# Tuning a minibinder against a TNase-like domain-containing protein

The target is a TNase-like domain-containing protein: MELWQYRADVERVVDGDTLDLRIDLGFGVILTGDEARVRLRDVDTAEIYGTSKDSEEYAAGQRHKEFVKEWVANGTDQEWPFFIETRKDDERGKYGRWLAVIIRRSDQAVLNDDLVDEFGDTVRS

The starting binder: SREERRAMLQAQLEFTENQADMVIDYLEKLRARLAKMKKSGKSSEAAIREVEDKIRKGENLLAYLEGEIASLKRQLAQ

The predicted pose of the binder on its target:
Amino acid sequence: MELWQYRADVERVVDGDTLDLRIDLGFGVILTGDEARVRLRDVDTAEIYGTSKDSEEYAAGQRHKEFVKEWVANGTDQEWPFFIETRKDDERGKYGRWLAVIIRRSDQAVLNDDLVDEFGDTVRS
Amino acid sequence: SREERRAMLQAQLEFTENQADMVIDYLEKLRARLAKMKKSGKSSEAAIREVEDKIRKGENLLAYLEGEIASLKRQLAQ
Repeated sequence: MELWQYRADVERVVDGDTLDLRIDLGFGVILTGDEARVRLRDVDTAEIYGTSKDSEEYAAGQRHKEFVKEWVANGTDQEWPFFIETRKDDERGKYGRWLAVIIRRSDQAVLNDDLVDEFGDTVRS
Repeated sequence: SREERRAMLQAQLEFTENQADMVIDYLEKLRARLAKMKKSGKSSEAAIREVEDKIRKGENLLAYLEGEIASLKRQLAQ
């Protein structure tokens, strides 16, 4: 993969555009759990938390999340199944979110793009 | 070329600074967690030691990255 990528795994899909990862930074430093929470760059999926479970927004958010869970599951046949590129939102300094592009090593698929391909412009940010 | 070398150094600096920022955020979260664990008194000594070990490794990485950043900045200033 390109320079400036980290090998990674996914611990939890929080919702369609937010994931808790394992990220290998070297020197035995591995970020895990909510310490490695990333938001997908250029993607804004339907919101699950804080919406009514009867709403169309909640239903769409569940479909987005399930797509991501399946996408991630297709990469779990090896240790460190993903690469990530991540950068803090530099317009907010130290308070910014970590934005990520997630790449599946087995087939070079890009999660960010696959979400847009699957759900169209409604998830493009 | 001088221009190509400078562009490569600038890209390396940006990547290294981004990595240092990730470690800084990580250490802030770990230190906050450790303080909560010690204040609550509900965590085992093994759990506390595990977090302390993570902090030490993160501090070692940060020190390395800060040295790399200083070196890259000196090269870009030449």

All structures and outcomes below are computed predictions, plausible but not verified by measurement.

## Target Phe27 and the Lys88–Trp98 patch

What happens when the binder has glutamate in place of Arg5 in its first helix and, in its second, glutamate in place of Ala46, alanine in place of Asn60 and lysine in place of Tyr64?

The modelled interface is essentially unchanged, so the starting design remains the template, the best design so far. Positions 5 and 46 make no lasting target contact, and Ala60 gives up only a faint touch on target Phe27. Lys64 rests against that ring as tyrosine did, probably using its hydrocarbon stem.

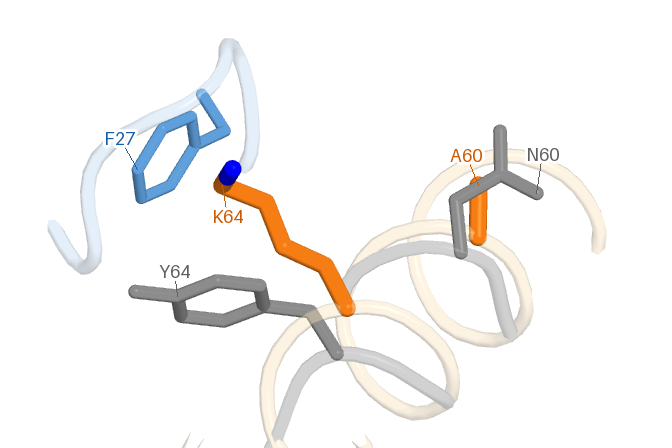
Lysine in place of Tyr64 and alanine in place of Asn60 near target Phe27, with old side chains gray, new ones orange and target residues blue. These views use one predicted model apiece and draw its polar contacts as dashes; some don't hold up in repeat predictions, and the text doesn't count them.

What does glutamate in place of Asp25, in the first helix, do?

It brings a predicted gain and becomes the template. Both acids form a salt bridge with target Lys88 and a hydrogen bond to target Trp98. The longer side chain may let the helix settle differently, since binder Asn18 gains a hydrogen bond to target Thr86.

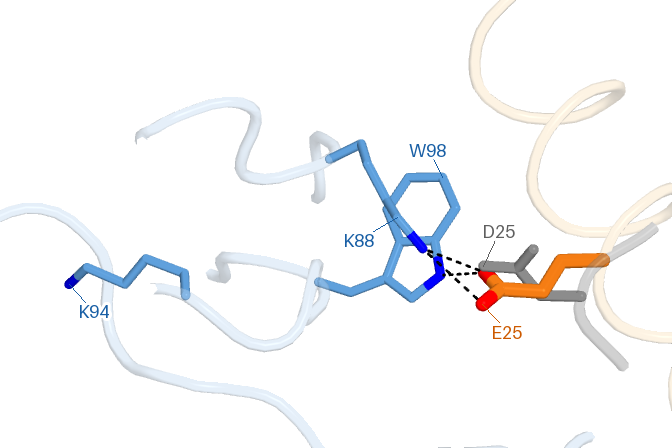
Glutamate in place of Asp25, with target Lys88, Lys94 and Trp98.

## Around target Trp4 and Tyr6

How does methionine in place of Ala11, early in the first helix, fare?

The predicted effect is neutral, and the template stays. Alanine lies against target Trp4, whereas methionine leans on target Leu3 and makes a backbone hydrogen bond to Trp4, apparently an even trade.

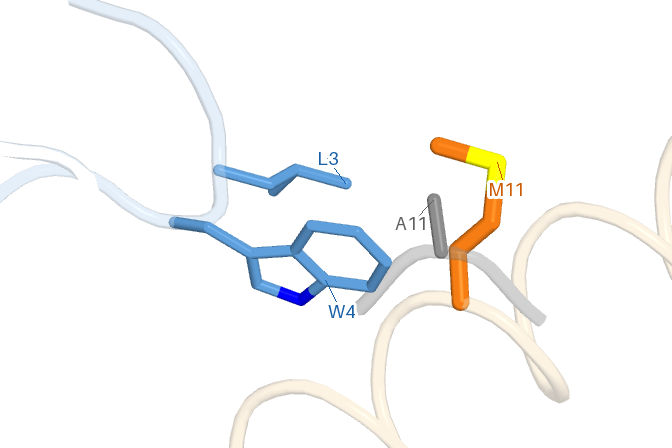
Methionine in place of Ala11, with target Leu3 and Trp4.

What about tryptophan in place of Phe15, tyrosine in place of Asp21, phenylalanine in place of Asn60 and methionine in place of Tyr64?

The predicted loss is large, and the mutant has no reliable placement on the target. In the template, Phe15 covers target Trp4, Gln5 and Tyr6, Asp21 grazes target Trp98, and the other two residues adjoin target Phe27. Larger rings may crowd these surfaces, but no single substitution can be blamed.

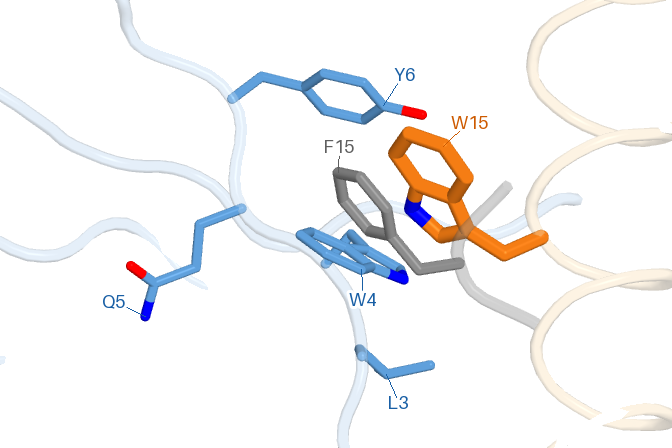
Tryptophan in place of Phe15, with target Leu3, Trp4, Gln5 and Tyr6.

And if the first helix carries arginine in place of Gln19, glutamate in place of Asp21, aspartate in place of Glu25 and proline in place of Glu28?

The modelled interface improves, and all four substitutions enter the template. Arg19 keeps glutamine's contact with target Tyr6 and its hydrogen bond to the backbone of target Leu25, and adds a backbone hydrogen bond to Tyr6. The longer Glu21 lies against target Lys88 and Trp98, bringing negative charge toward the lysine. The restored Asp25 keeps the polar links to both and also presses on Trp98, while Pro28 has no steady target partner. Packing near target Trp4 shifts too, and binder Asn18 gains a hydrogen bond to target Tyr6. The credit belongs to the set as a whole.

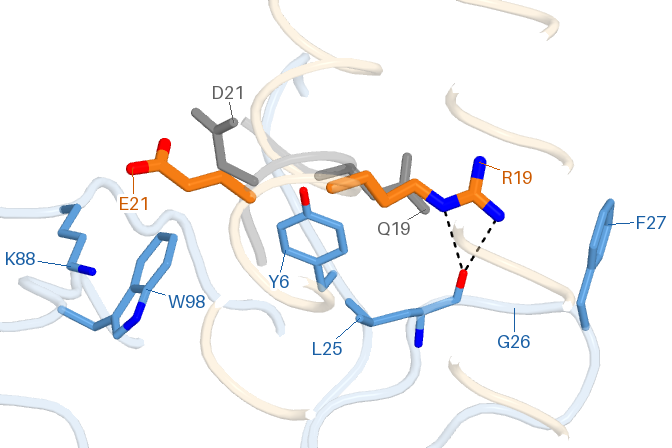
Arginine in place of Gln19 and glutamate in place of Asp21, with target residues including Tyr6, Leu25, Lys88 and Trp98.

## The hydrophobic centre and its borders

What follows from tryptophan in place of Arg19, tyrosine in place of Met22, valine in place of Tyr26 and lysine in place of Arg33?

This mutant is predicted to bind far more weakly, with no dependable bound arrangement. The template's flexible Met22 nestles among target Tyr6, Ile23, Leu25, Leu31, Thr86 and Trp98, where a rigid tyrosine may not fit. Also at stake are Arg19's hydrogen bonds, Tyr26's contact with target Leu31 and Glu35, and Arg33's salt bridges to target Asp34 and Glu35.

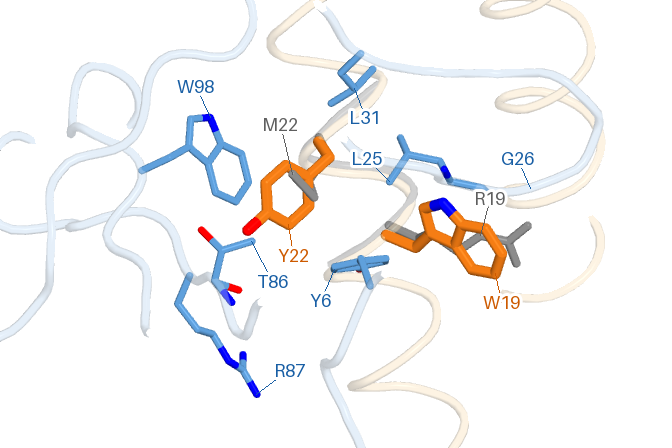
Tyrosine in place of Met22 and tryptophan in place of Arg19, overlaid on the template's pose near target Tyr6, Leu25, Thr86 and Trp98.

Does isoleucine in place of Lys54, in the second helix, matter?

Its predicted effect is negative. Lysine only brushes target Thr32 and isoleucine makes no lasting contact, so the contacts do little to explain the loss.

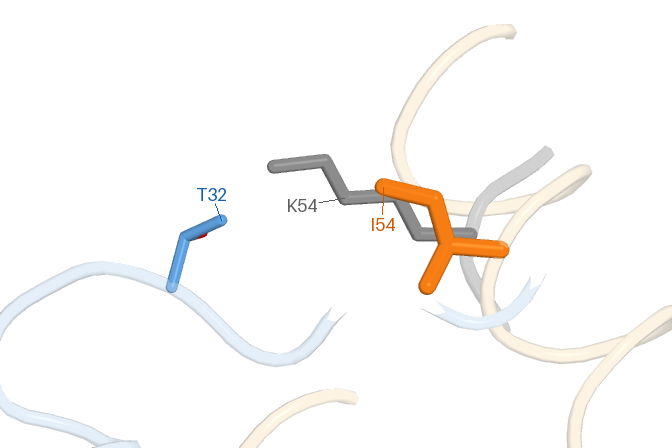
Isoleucine in place of Lys54, with target Thr32.

How does the binder respond to valine in place of Phe15, serine in place of Met22, methionine in place of Val23 and leucine in place of Asp25?

The modelled interface deteriorates sharply, leaving the binder's position uncertain. Smaller residues at 15 and 22 probably leave hydrophobic target surface uncovered, and leucine cannot form a salt bridge with target Lys88. The role of position 23, where valine just touches target Leu25, is unclear.

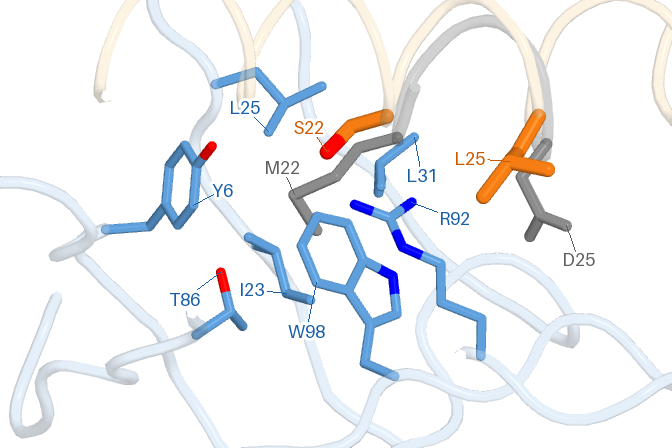
Serine in place of Met22 and leucine in place of Asp25, with target residues including Tyr6, Ile23, Leu25 and Trp98.

What does phenylalanine in place of Arg19 do alone?

It causes a large predicted loss, and no convincing complex emerges. Phenylalanine's side chain cannot donate a hydrogen bond to the backbone of target Leu25. Since glutamine and arginine both make that bond, the site seems to suit a slender polar donor better than a bulky ring.

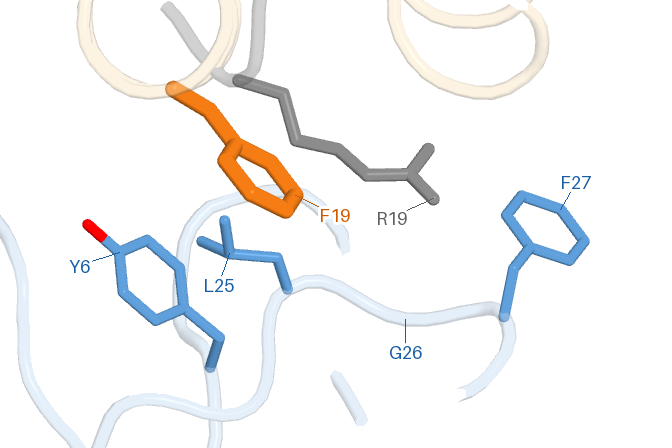
Phenylalanine in place of Arg19, with target Tyr6, Leu25, Gly26 and Phe27.

What comes of histidine in place of Asn18, phenylalanine in place of Glu21, serine in place of Asp25 and phenylalanine in place of Tyr64?

The predicted effect is strongly negative. His18 keeps the hydrogen bond to target Tyr6 but loses the one to target Thr86. Phe21 leaves target Lys88 and Trp98 for Glu91, and Ser25 loses both of aspartate's polar links, so stripping the acids from this patch is a likely cause. Binder Arg19 also loses its backbone hydrogen bond to target Tyr6, while Phe64 still meets target Phe27.

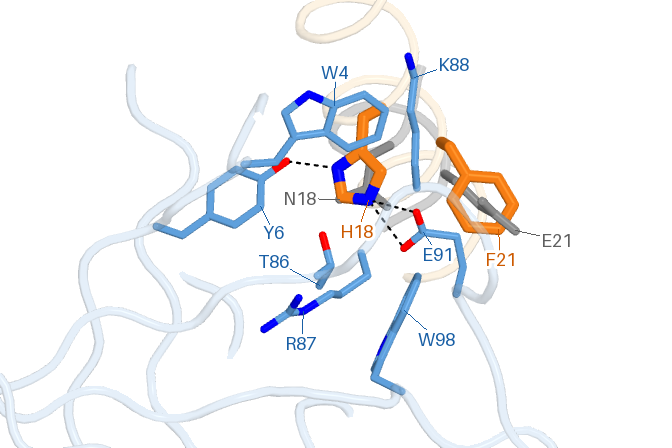
Histidine in place of Asn18 and phenylalanine in place of Glu21, with target residues including Tyr6, Thr86, Lys88, Glu91 and Trp98.

And aspartate in place of Ala11, leucine in place of Phe15, alanine in place of Met22 and leucine in place of Lys29?

The mutant is predicted to bind much more weakly and cannot be placed with confidence. Alanine is probably too short to fill Met22's hydrophobic niche. Losing Phe15's ring, adding charge near target Leu3 and removing a lysine beside target Glu35 may also contribute.

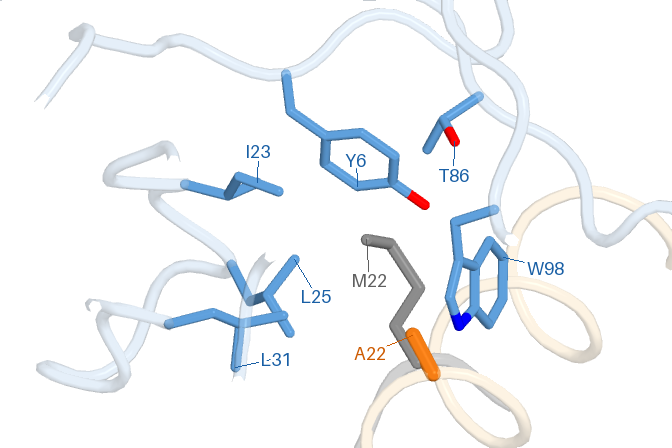
Alanine in place of Met22, overlaid on the template's pose among target Tyr6, Ile23, Leu25, Leu31, Thr86 and Trp98.

## The target surface from Leu25 to Leu31

What is the effect of arginine in place of Ala11, tryptophan in place of Phe15, phenylalanine in place of Tyr26 and phenylalanine in place of Leu61?

A large predicted loss follows. Phe26 still contacts target Leu31 and Glu35, and Phe61, on the second helix, still covers target Leu25, Phe27 and Val29. Arg11 only skims target Trp4, while Trp15 keeps that partner but loses target Leu3 and Tyr6. Binder Arg19 loses its hydrogen bonds, suggesting that the added bulk displaces the first helix.

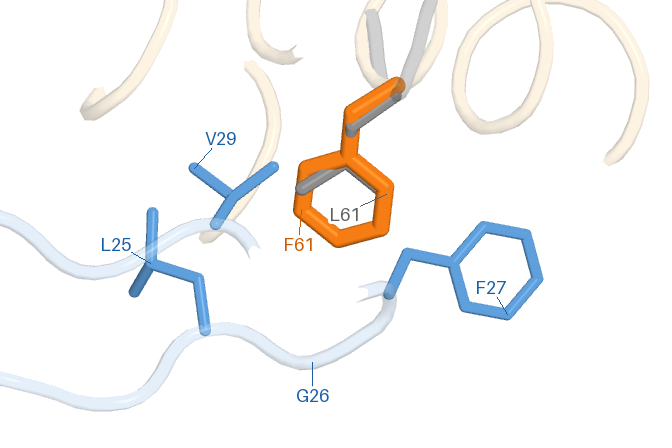
Phenylalanine in place of Leu61, with target Leu25, Gly26, Phe27 and Val29.

What about arginine in place of Lys38 in the first helix, with alanine in place of Glu45, alanine in place of Gly58 and lysine in place of Glu66 in the second?

This mutant is predicted to bind more tightly and becomes the template. Contacts offer little explanation: of these positions only 58 reaches the target, grazing Val29 before and after. Elsewhere, binder Tyr26 gains contact with target Val29 and binder Met22 loses target Leu31. Alanine favors helices more than glycine does and may steady the binder, though its effect is not isolated.

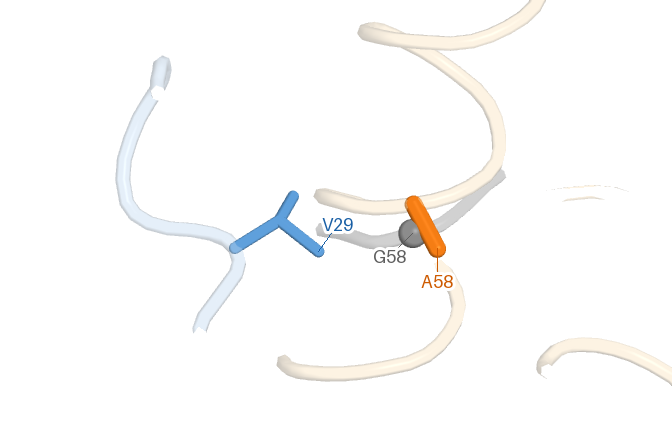
Alanine in place of Gly58, with target Val29.

## Beside target Thr86 and Phe27

How does a mutant fare with aspartate in place of Asn18, aspartate in place of Glu21, glutamate in place of Pro28 and aspartate in place of Ser71?

The modelled interface deteriorates. Asp18 loses asparagine's hydrogen bonds to target Tyr6 and Thr86, perhaps because its side chain lacks a donor. Hydrogen bonds from binder Arg19 to target Tyr6 and from binder Asp25 to target Trp98 also disappear. Asp21 still rests on Trp98, and positions 28 and 71 stay clear of the target.

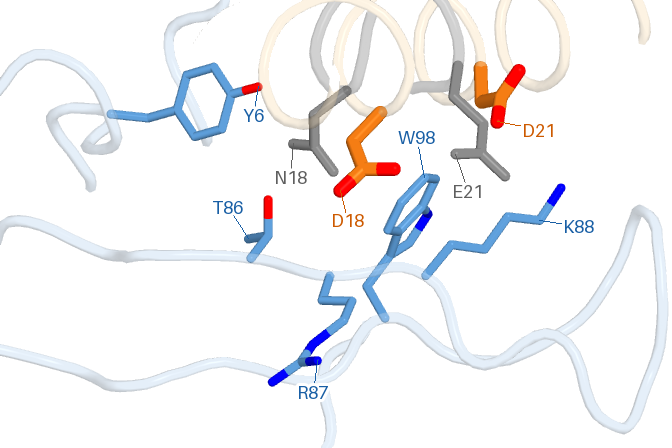
Aspartate in place of both Asn18 and Glu21, with target Tyr6, Thr86, Arg87, Lys88 and Trp98.

What happens with threonine in place of Asn18, lysine in place of Arg33, threonine in place of Val51 and phenylalanine in place of Tyr64?

The result is a predicted loss. The short, branched Thr18 fails to reproduce asparagine's hydrogen bonds, and the same neighbouring bonds from binder Arg19 and Asp25 vanish. Lys33 also drops the salt bridge to target Glu35, so the cause may be shared. Position 51 stays off the interface, and Phe64 retains contact with target Phe27.

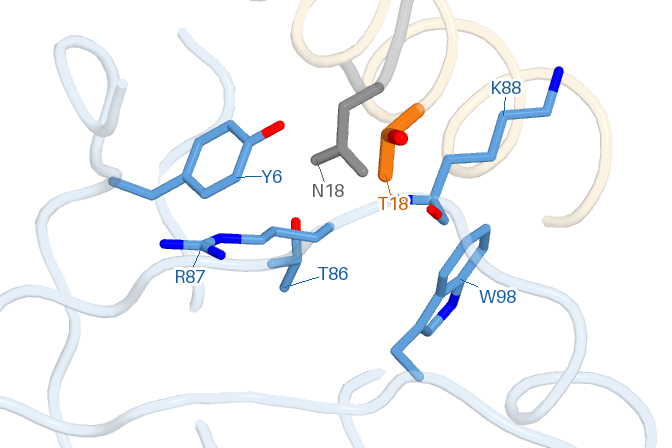
Threonine in place of Asn18, with target Tyr6, Thr86, Arg87, Lys88 and Trp98.

What does leucine in place of Tyr64 do by itself?

The predicted effect is negative, although leucine still lies against target Phe27 and binder Tyr26 gains a hydrogen bond to the backbone of target Ile30. The contacts do not explain this. Nor does a simple need for a ring, since lysine is tolerated here in the first mutant.

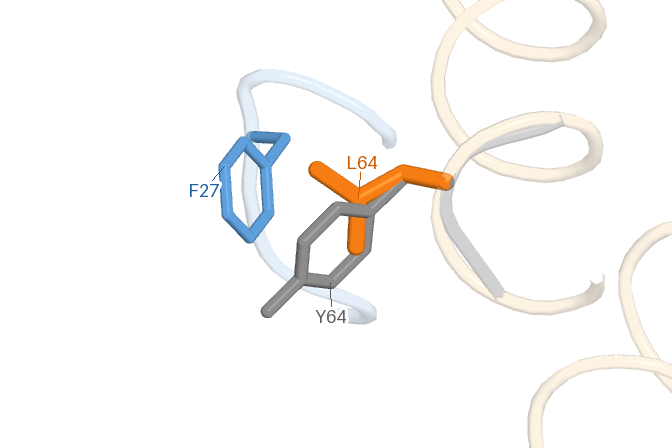
Leucine in place of Tyr64, with target Phe27.

## The interface as a whole

The best design is the last template: SREERRAMLQAQLEFTENRAEMVIDYLPKLRARLAKMRKSGKSSAAAIREVEDKIRKAENLLAYLKGEIASLKRQLAQ

It shows a large predicted gain over the start, with a confidently modelled interface. Its new residues are Arg19, Glu21, Pro28, Arg38, Ala45, Ala58 and Lys66.

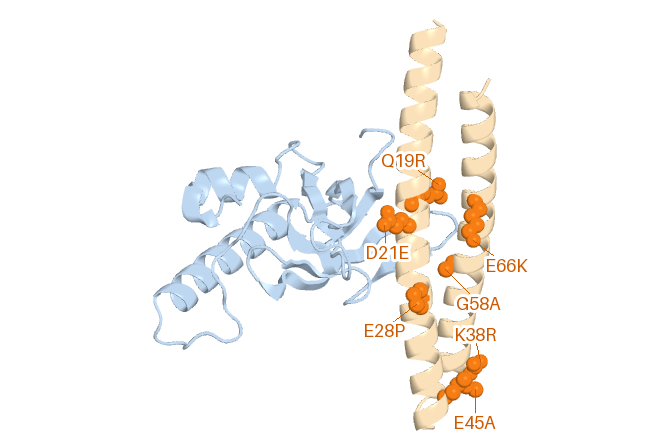
The final complex, with the target pale blue, the binder pale orange and side chains that differ from the start as orange spheres.

The predictions favor a first helix with a closely fitted hydrophobic centre: Phe15 against target Trp4 and Tyr6, and flexible Met22 among target Tyr6, Leu25, Thr86 and Trp98. Around it they favor an amide at 18 for target Tyr6 and Thr86, a long hydrogen-bond donor at 19 for the backbone of target Leu25, acids at 21 and 25 beside target Lys88 and Trp98, and arginine at 33 opposite target Glu35. Binder Tyr26, Leu61 and Tyr64 cover the hydrophobic target surface from Leu25 to Leu31.

The clearest substitutions to avoid, each a predicted loss alone, are phenylalanine at 19, isoleucine at 54 and leucine at 64. On evidence from combined substitutions only, the predictions also disfavor enlarging or shrinking residues 15 and 22, replacing Asn18 and removing the charge at 25.